The target is a bacterial pyrimidine/purine nucleoside phosphorylase.

Target sequence: MLKVNEYFDGNVKSIGFEQKGDKATVGVMEAGHYQFNTAAPERMTVVKGALTIQLADEDEWHTYEQGQSFDVAGHSSFKLEVKTPTAYLCEFLD

Starting nanobody, numbered sequentially along the chain: QLQLVETGGGLVKPGGSLRLSCVVSGFSVDSYFMAWVRQAPGKELEWVSSIYGSIDLTYYEDSVKGRFTISTDNAKNTLYLQMSSLKPEDTAVYYCARSSSHHGSSTGGYDHWGQGTQVTVSS

The predicted pose of the binder on its target:
């Protein structure tokens, strides 16, 4: 049974799934500012909308639009500015 | 009201086993990254293990891998830490914590904590 995950008081929601051992979530973020932490490395892909992100240890912000991806190191974090509701895919990398 | 309550700590000899429980109320344990974090006397907080129960995604700190097992029971809304082959170095207060993001990590980002349960491993 698919389960809905909630973050930031429901402003971000996702559904987790697995394909042949590859674990991922598909989610939607409301407009807002967020900080996400990582345990394993992740690949984030913008499905619809845009994400503006700042990786840990970087001063620069980068905007990713529909179809673009970015990677985040494990045991790290990234800040996120979302100007319009945005759908994403998060893949957990080993 | 969100609440995390740990139980199951105690005194155990080296090589022994304990199971810690964290009963969660106010949210579904499987809907958040959950973690066990410990603090040995005079030491900083140390992340032990994390689980994202919705997809059974688990992580372990290197020194406990193969000895500790994190799990959830969604029907009881409970997080567990099964500890085996316990060593004196595992002596600490163990805390149950909920991540504020979709990941738990040793870098912080926990928004709710239990009161902790003492584990003492001594000959």
């Amino acid at each position: 049974m698919l389960k809905v995950n909630e973050y930031f008081d429901g402003n971000v929601k996702s559904i987790g799934f697995e394909q042949k051992g590859d674990k991922a979530t598909v989610g939607v973020m409301e407009a807002g500012h967020y900080q996400f932490n990582t345990a394993a490395p992740e690949r984030m892909t913008v499905v619809k909308g845009a994400l503006t992100i700042q990786l840990a240890d970087e001063d620069e912000w980068h905007t990713y639009e529909q179809g673009q991806s970015f990677d985040v190191a494990g045991h790290s974090s990234f800040k996120l500015e979302v100007k319009t509701p945005t759908a994403y895919l998060c893949e957990f990398l080993d | 009201q969100l609440q995390l309550v740990e139980t199951g700590g105690g005194l155990v000899k080296p090589g022994g086993s304990l199971r810690l429980s964290c009963v969660v109320s106010g949210f579904s344990v499987d809907s958040y990254f959950m973690a066990w974090v410990r603090q040995a006397p005079g030491k900083e907080l140390e992340w032990v293990s994390s689980i994202y129960g919705s997809i059974d995604l688990t992580y372990y700190e290197d020194s406990v891998k193969g000895r500790f097992t994190i799990s959830t029971d969604n029907a009881k809304n409970t997080l567990y830490l099964q500890m085996s082959s316990l060593k004196p170095e595992d002596t600490a207060v163990y805390y149950c914590a909920r991540s504020s993001s979709h990941h738990g990590s040793s870098t912080g980002g926990y928004d709710h904590w239990g009161q902790g349960t003492q584990v003492t491993v001594s000959s």

All structures and outcomes here come from a computational model, so they are plausible predictions that no experiment has checked.

## Ser100 and His102

In the binder's CDR3, Ser100 grazes target Tyr7 and Phe8, while His102 sits among target Tyr7, Phe36 and Phe92 and hydrogen-bonds to Glu42. What follows from Ser100 to Ile and His102 to Met?

Predicted binding is reduced, so the starting design remains the parent. No reliable pose emerges, but methionine probably cannot replace the bond to target Glu42.

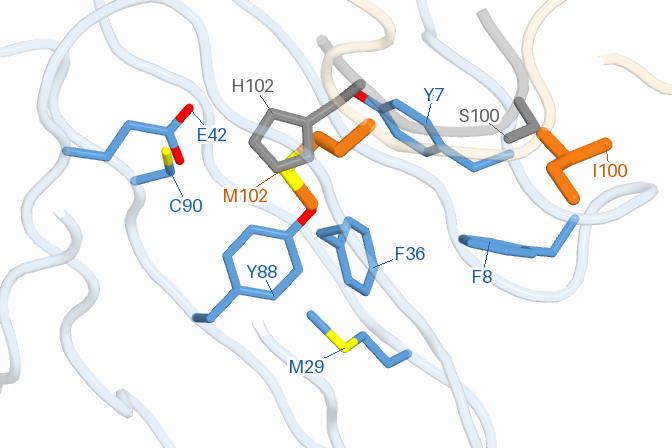
His102 to Met and Ser100 to Ile near target Tyr7, Phe8 and Glu42, with old side chains gray, new ones orange and target residues blue. Throughout, dashed lines are the polar contacts of just the one model drawn; the text goes by what most predictions agree on, which may be fewer bonds.

## Tyr32 and Ser105

Binder Tyr32, in CDR1, rests against target Glu6, and Ser105, in CDR3, brushes target Asn37. How do Tyr32 to Leu and Ser105 to Lys fare?

The variant is predicted to bind more weakly and is dropped. Its placement is uncertain, leaving no contacts to explain the loss.

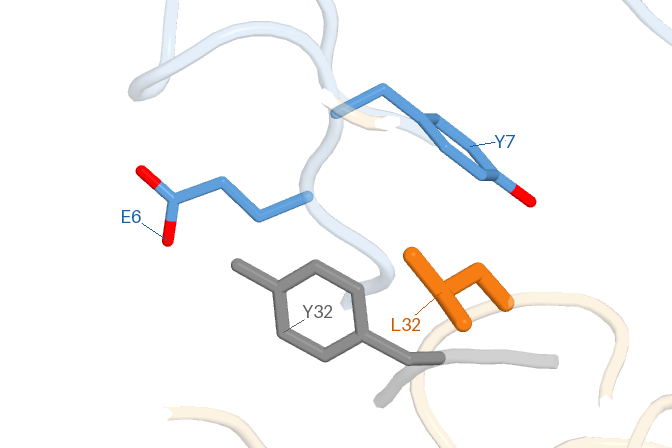
Tyr32 to Leu beside target Glu6 and Tyr7.

## Tyr52 and Ser105

Binder Tyr52, in CDR2, both touches and hydrogen-bonds to target Asn5 and Tyr7. What happens with Tyr52 to Leu, plus Ser105 to Val beside target Asn37?

Predicted binding is greatly improved, and this variant becomes the parent. Leu52 retains contact with target Asn5, Val105 lies against target Asn37, Thr38 and Ala39, and binder Phe33 now meets target Tyr7. The added packing may outweigh the lost hydrogen bonds, though neither edit can be credited alone.

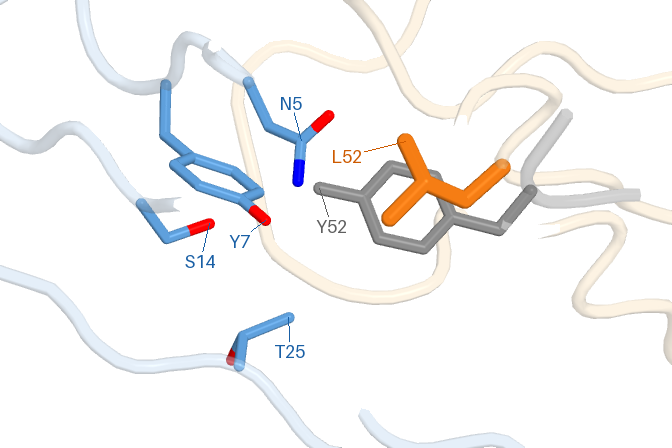
Tyr52 to Leu beside target Asn5 and Tyr7.

## Ile55 and Ser100

Binder Ile55 touches target Gly16 and makes a backbone hydrogen bond to Lys23, while binder Ser100 now pairs backbones with target Phe8. What do Ile55 to Asn and Ser100 to Asp do?

Predicted affinity is much lower, and the parent stays. There is no dependable pose, but losing nonpolar packing and adding negative charge could each contribute.

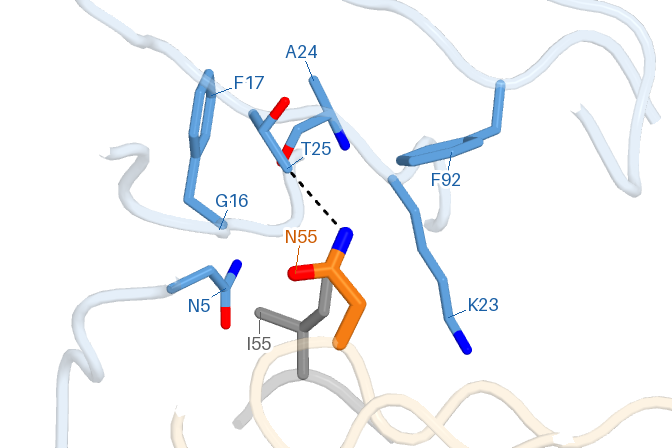
Ile55 to Asn near target Gly16, Phe17 and Lys23.

## Ser54 and Ser100

Binder Ser54 lies against target Lys3 and hydrogen-bonds to Asn5. What if Ser54 to Glu accompanies Ser100 to Glu, at the backbone link to target Phe8?

Predicted binding is sharply reduced, and both edits are discarded. The pose is unresolved, though glutamate may be too long for the space Ser54 fills.

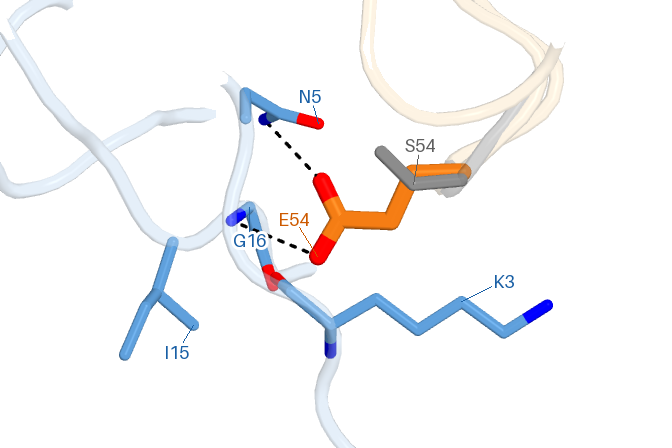
Ser54 to Glu beside target Lys3 and Asn5.

## Ser31 and Ser100

Binder Ser31 hydrogen-bonds to the backbone of target Val4 and Glu6, as Ser100 does to target Phe8. How do Ser31 to Asn and Ser100 to Asp compare?

Predicted affinity is lower than the parent's. All these bonds survive, so the contacts give no explanation. One possibility is repulsion between binder Asp100 and target Asp9.

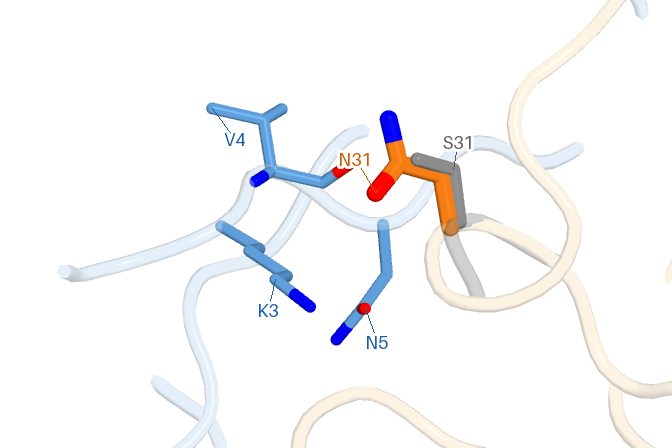
Ser31 to Asn along target Lys3, Val4 and Asn5.

## Phe33 and Leu52

Binder Phe33 leans on target Tyr7, and Leu52 on target Asn5. What comes of enlarging both, with Phe33 to Tyr and Leu52 to Phe?

This variant is predicted to bind far more weakly and is set aside. Phe52 reaches target Asn5, Tyr7 and Phe92, but Tyr33 leaves Tyr7 and only skims target Ala39. The two binder rings may compete for room.

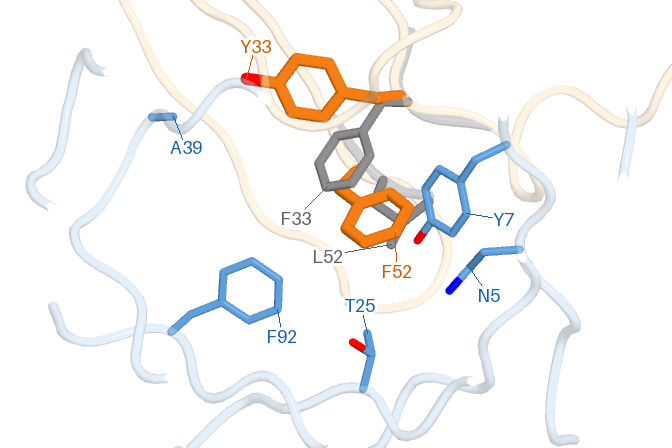
Leu52 to Phe and Phe33 to Tyr around target Asn5, Tyr7 and Phe92.

## Ser100 and His103

Binder His103 touches target Asn37, Thr38 and Phe92 and hydrogen-bonds to Glu42 and the Ala39 backbone. What results from His103 to Gln, with Ser100 to Leu at the link to target Phe8?

Predicted binding is improved, and both edits enter the parent. Leu100 adds side-chain contact with target Phe8. Gln103 keeps the hydrogen bonds and adds one to the backbone of target Ala40, suggesting that a flexible amide suits this loop. Either edit could account for the gain.

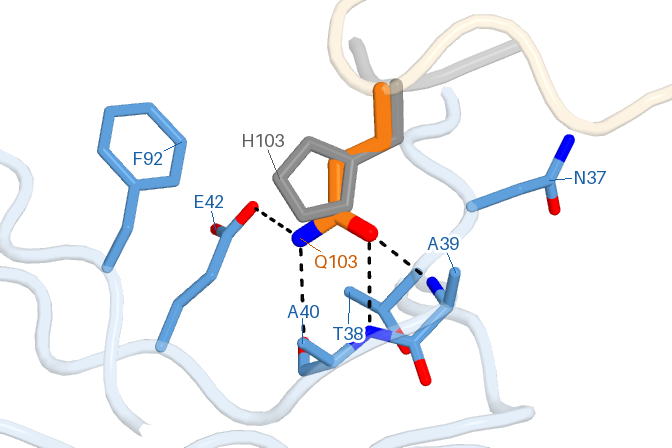
His103 to Gln beside target Thr38, Ala39, Ala40 and Glu42.

## Ser31 and Phe33

Binder Ser31 holds the target backbone at Val4 and Glu6, and Phe33 meets target Tyr7. Where do Ser31 to His and Phe33 to Leu lead?

Predicted affinity is far lower, so neither is kept. The model cannot settle on a pose, but the small hydroxyl, the aromatic ring or both may be missed.

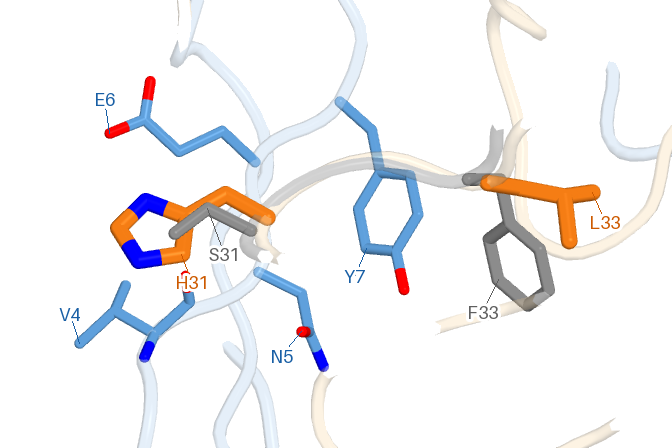
Ser31 to His and Phe33 to Leu along target Val4 through Tyr7.

## Phe33 and Gln103

Binder Gln103 hydrogen-bonds to target Ala39, Ala40 and Glu42. What is the effect of reverting Gln103 to His while changing Phe33 to Tyr against target Tyr7?

Predicted binding is greatly reduced, and the parent stands. Tyr33 still touches target Tyr7, but His103 retains only a backbone bond to target Ala39, and binder His102 also lets go of target Glu42. Losing this polar network is a likely cause.

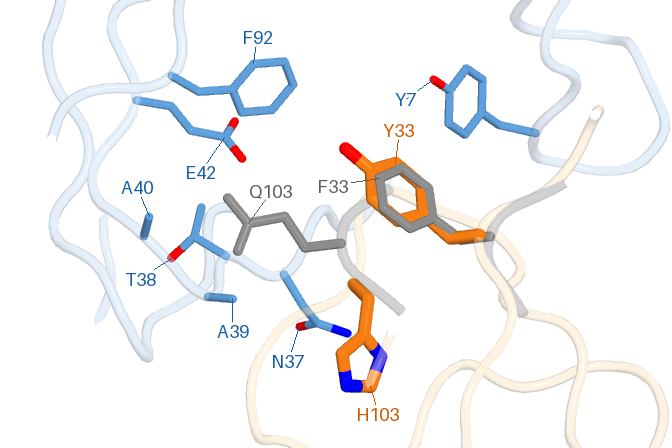
Gln103 to His and Phe33 to Tyr near target Tyr7, Ala39 and Glu42.

## Leu100 and Gln103

Binder Leu100 lies against target Phe8, and Gln103 bonds to target Ala39, Ala40 and Glu42. What about Leu100 to Arg with Gln103 to His?

The pair is predicted to bind more weakly and is not retained. Arg100 gains a salt bridge to target Asp9, but His103 scarcely reaches the target, and binder Val105 and Ser106 lose contacts. That loosening seems to cost more than the bridge supplies.

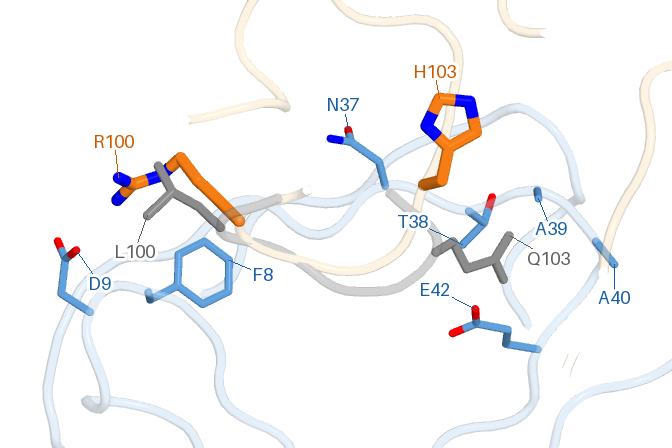
Gln103 to His and Leu100 to Arg near target Phe8, Asp9 and Ala39.

## Ser101 and Val105

Binder Ser101 touches target Phe8, and Val105 covers target Asn37 through Ala39. How does the interface take Ser101 to Tyr and Val105 to Tyr?

Predicted affinity is much lower, leaving the parent in place. Tyr101 still meets target Phe8, while Tyr105 contacts target Ala39 and His75. Binder Gln103 loses its bonds to the target backbone, perhaps because the added bulk displaces CDR3.

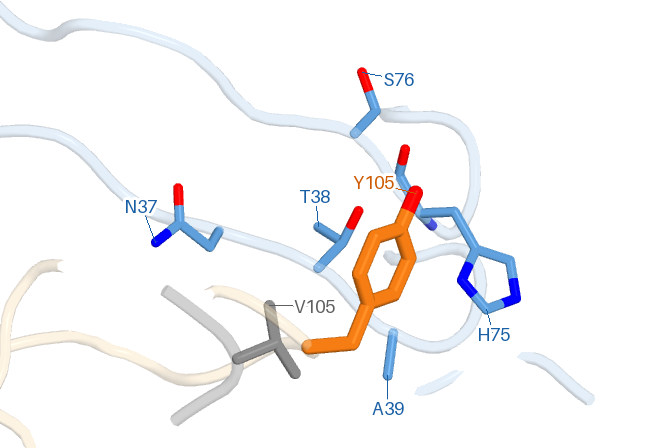
Val105 to Tyr near target Asn37, Ala39 and His75.

## Tyr32 and Ser54

Binder Tyr32 touches and hydrogen-bonds to target Glu6, and Ser54 engages target Lys3 and Asn5. What do Tyr32 to Asp and Ser54 to Asp bring?

Predicted binding is strongly reduced, and the variant is dropped. No trustworthy pose is found, though Asp32 would plausibly repel target Glu6.

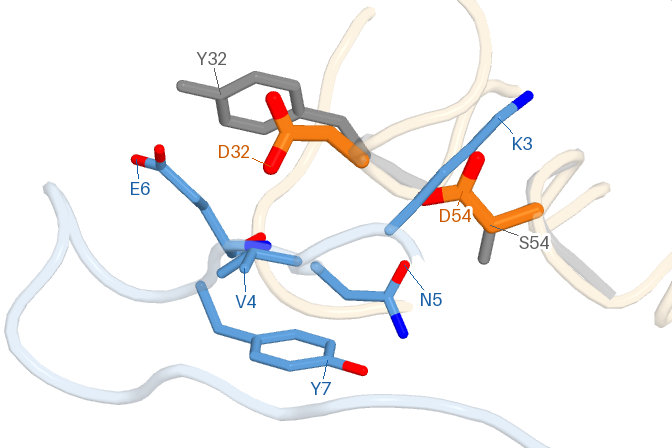
Ser54 to Asp and Tyr32 to Asp, laid onto the parent's pose, near target Lys3, Asn5 and Glu6.

## Tyr32 and His102

Binder His102 nestles against target Tyr7 and Phe36 and bonds to Glu42. What happens with His102 to Tyr, alongside Tyr32 to Ser at target Glu6?

The variant is predicted to bind much more weakly than the parent. Ser32 bonds to the backbone of target Glu6 but loses the packing. Tyr102 touches more of the target yet makes no hydrogen bond to Glu42, so its wider contact apparently cannot offset these losses.

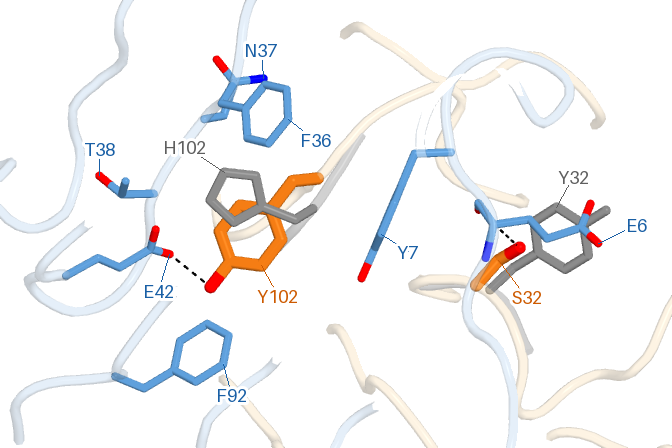
His102 to Tyr and Tyr32 to Ser near target Glu6, Phe36 and Glu42.

## Ser31 and Ser101

Binder Ser31 bonds to target Val4 and Glu6, while Ser101 rests on target Phe8. How do two new charges, Ser31 to Asp and Ser101 to Arg, fare?

Predicted affinity is far lower, and neither is carried forward. With the pose uncertain, the cause stays open.

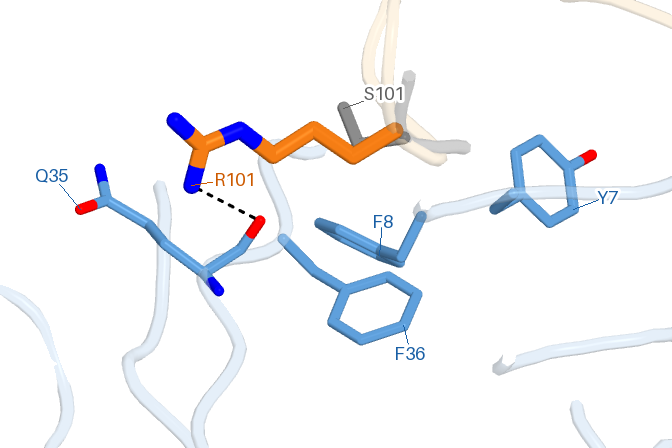
Ser101 to Arg near target Phe8, Gln35 and Phe36.

## Ser31 and Ser101 again

Starting from those same contacts, what if Ser101 to Arg comes with Ser31 to Val?

Predicted binding is reduced, though less severely, and the parent remains. Arg101 stays on target Phe8. Val31 touches target Lys3 and Val4 but lacks the hydroxyl that bonded to Val4, which may explain part of the loss. Aspartate appears to suit position 31 even less than valine.

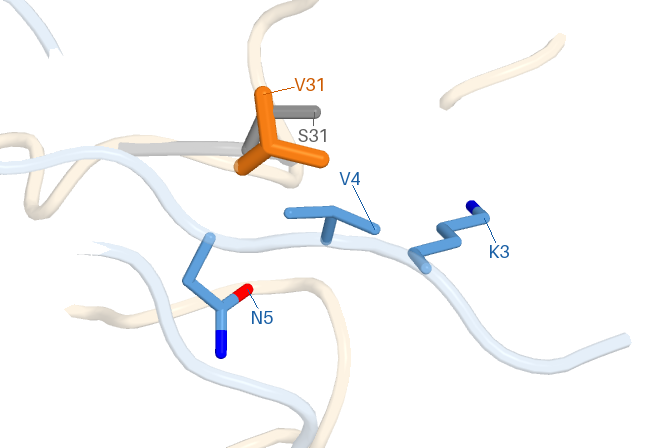
Ser31 to Val beside target Lys3, Val4 and Asn5.

## Leu100 and Gly109

Binder Leu100 meets target Phe8 through both backbone and side chain, whereas Gly109 has no lasting target contact. What follows from Leu100 to Lys and Gly109 to Ser?

This variant is predicted to bind more tightly and becomes the parent. Lys100 keeps the backbone bond and trades packing for a salt bridge to target Asp9, while binder Tyr32 loses its hydrogen bond to target Glu6. The charge pairing probably helps, although Ser109, still off the target, could act through loop shape.

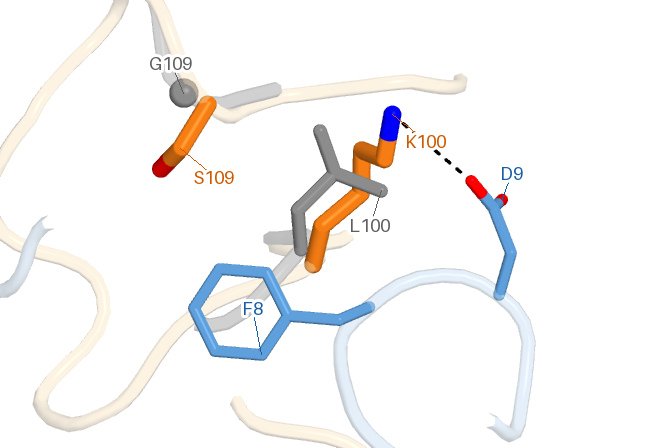
Leu100 to Lys and Gly109 to Ser, with target Phe8 and Asp9.

## Phe33 and His102

Binder Phe33 and His102 both touch target Tyr7, and His102 also meets target Phe92 and bonds to Glu42. What do Phe33 to Trp and His102 to Asp produce?

Predicted affinity is lower, so the parent is kept. Trp33 shifts to target Phe92. Asp102 contacts target Phe36 and Asn37 but brings a negative charge close to Glu42, probably replacing attraction with repulsion.

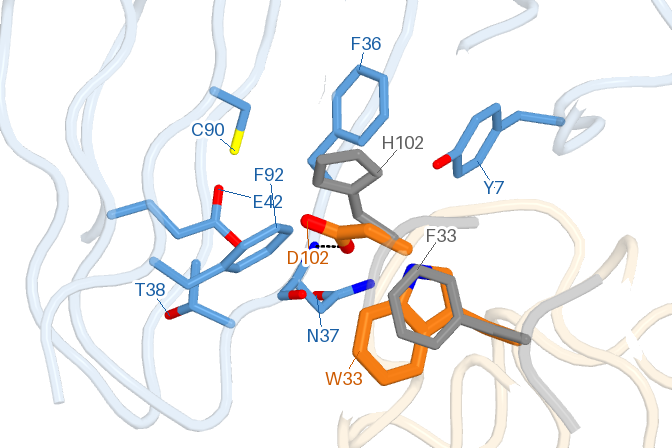
His102 to Asp and Phe33 to Trp near target Tyr7, Glu42 and Phe92.

## What the predictions favor

The best design carries Tyr52 to Leu, Ser100 to Lys, His103 to Gln, Ser105 to Val and Gly109 to Ser, and its predicted affinity is much higher than the starting design's.

Final sequence: QLQLVETGGGLVKPGGSLRLSCVVSGFSVDSYFMAWVRQAPGKELEWVSSILGSIDLTYYEDSVKGRFTISTDNAKNTLYLQMSSLKPEDTAVYYCARSKSHQGVSTGSYDHWGQGTQVTVSS

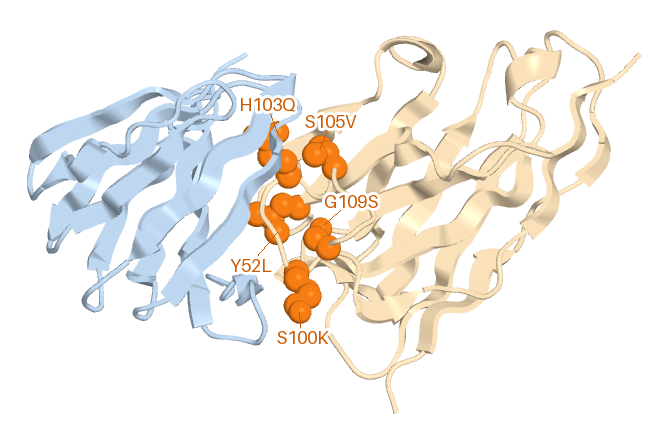
The final complex, with the target pale blue, the binder pale orange and side chains that differ from the start as orange spheres.

Because the edits come in pairs, preferences at single positions are inferences. Along target Lys3 through Tyr7, the predictions favor small hydrogen-bonding serines at binder positions 31 and 54, aromatic Tyr32 and Phe33, and a moderately sized leucine at 52. In CDR3 they favor lysine at 100 facing target Asp9, His102 and Gln103 as hydrogen-bond partners for target Glu42, and a compact valine at 105 against target Asn37 through Ala39.

They disfavor acidic side chains at binder positions 31, 32, 54, 100 and 102, extra bulk at 33, 52, 101 and 105, and edits that gain contact at the expense of the hydrogen bonds to target Glu42 and the neighboring backbone.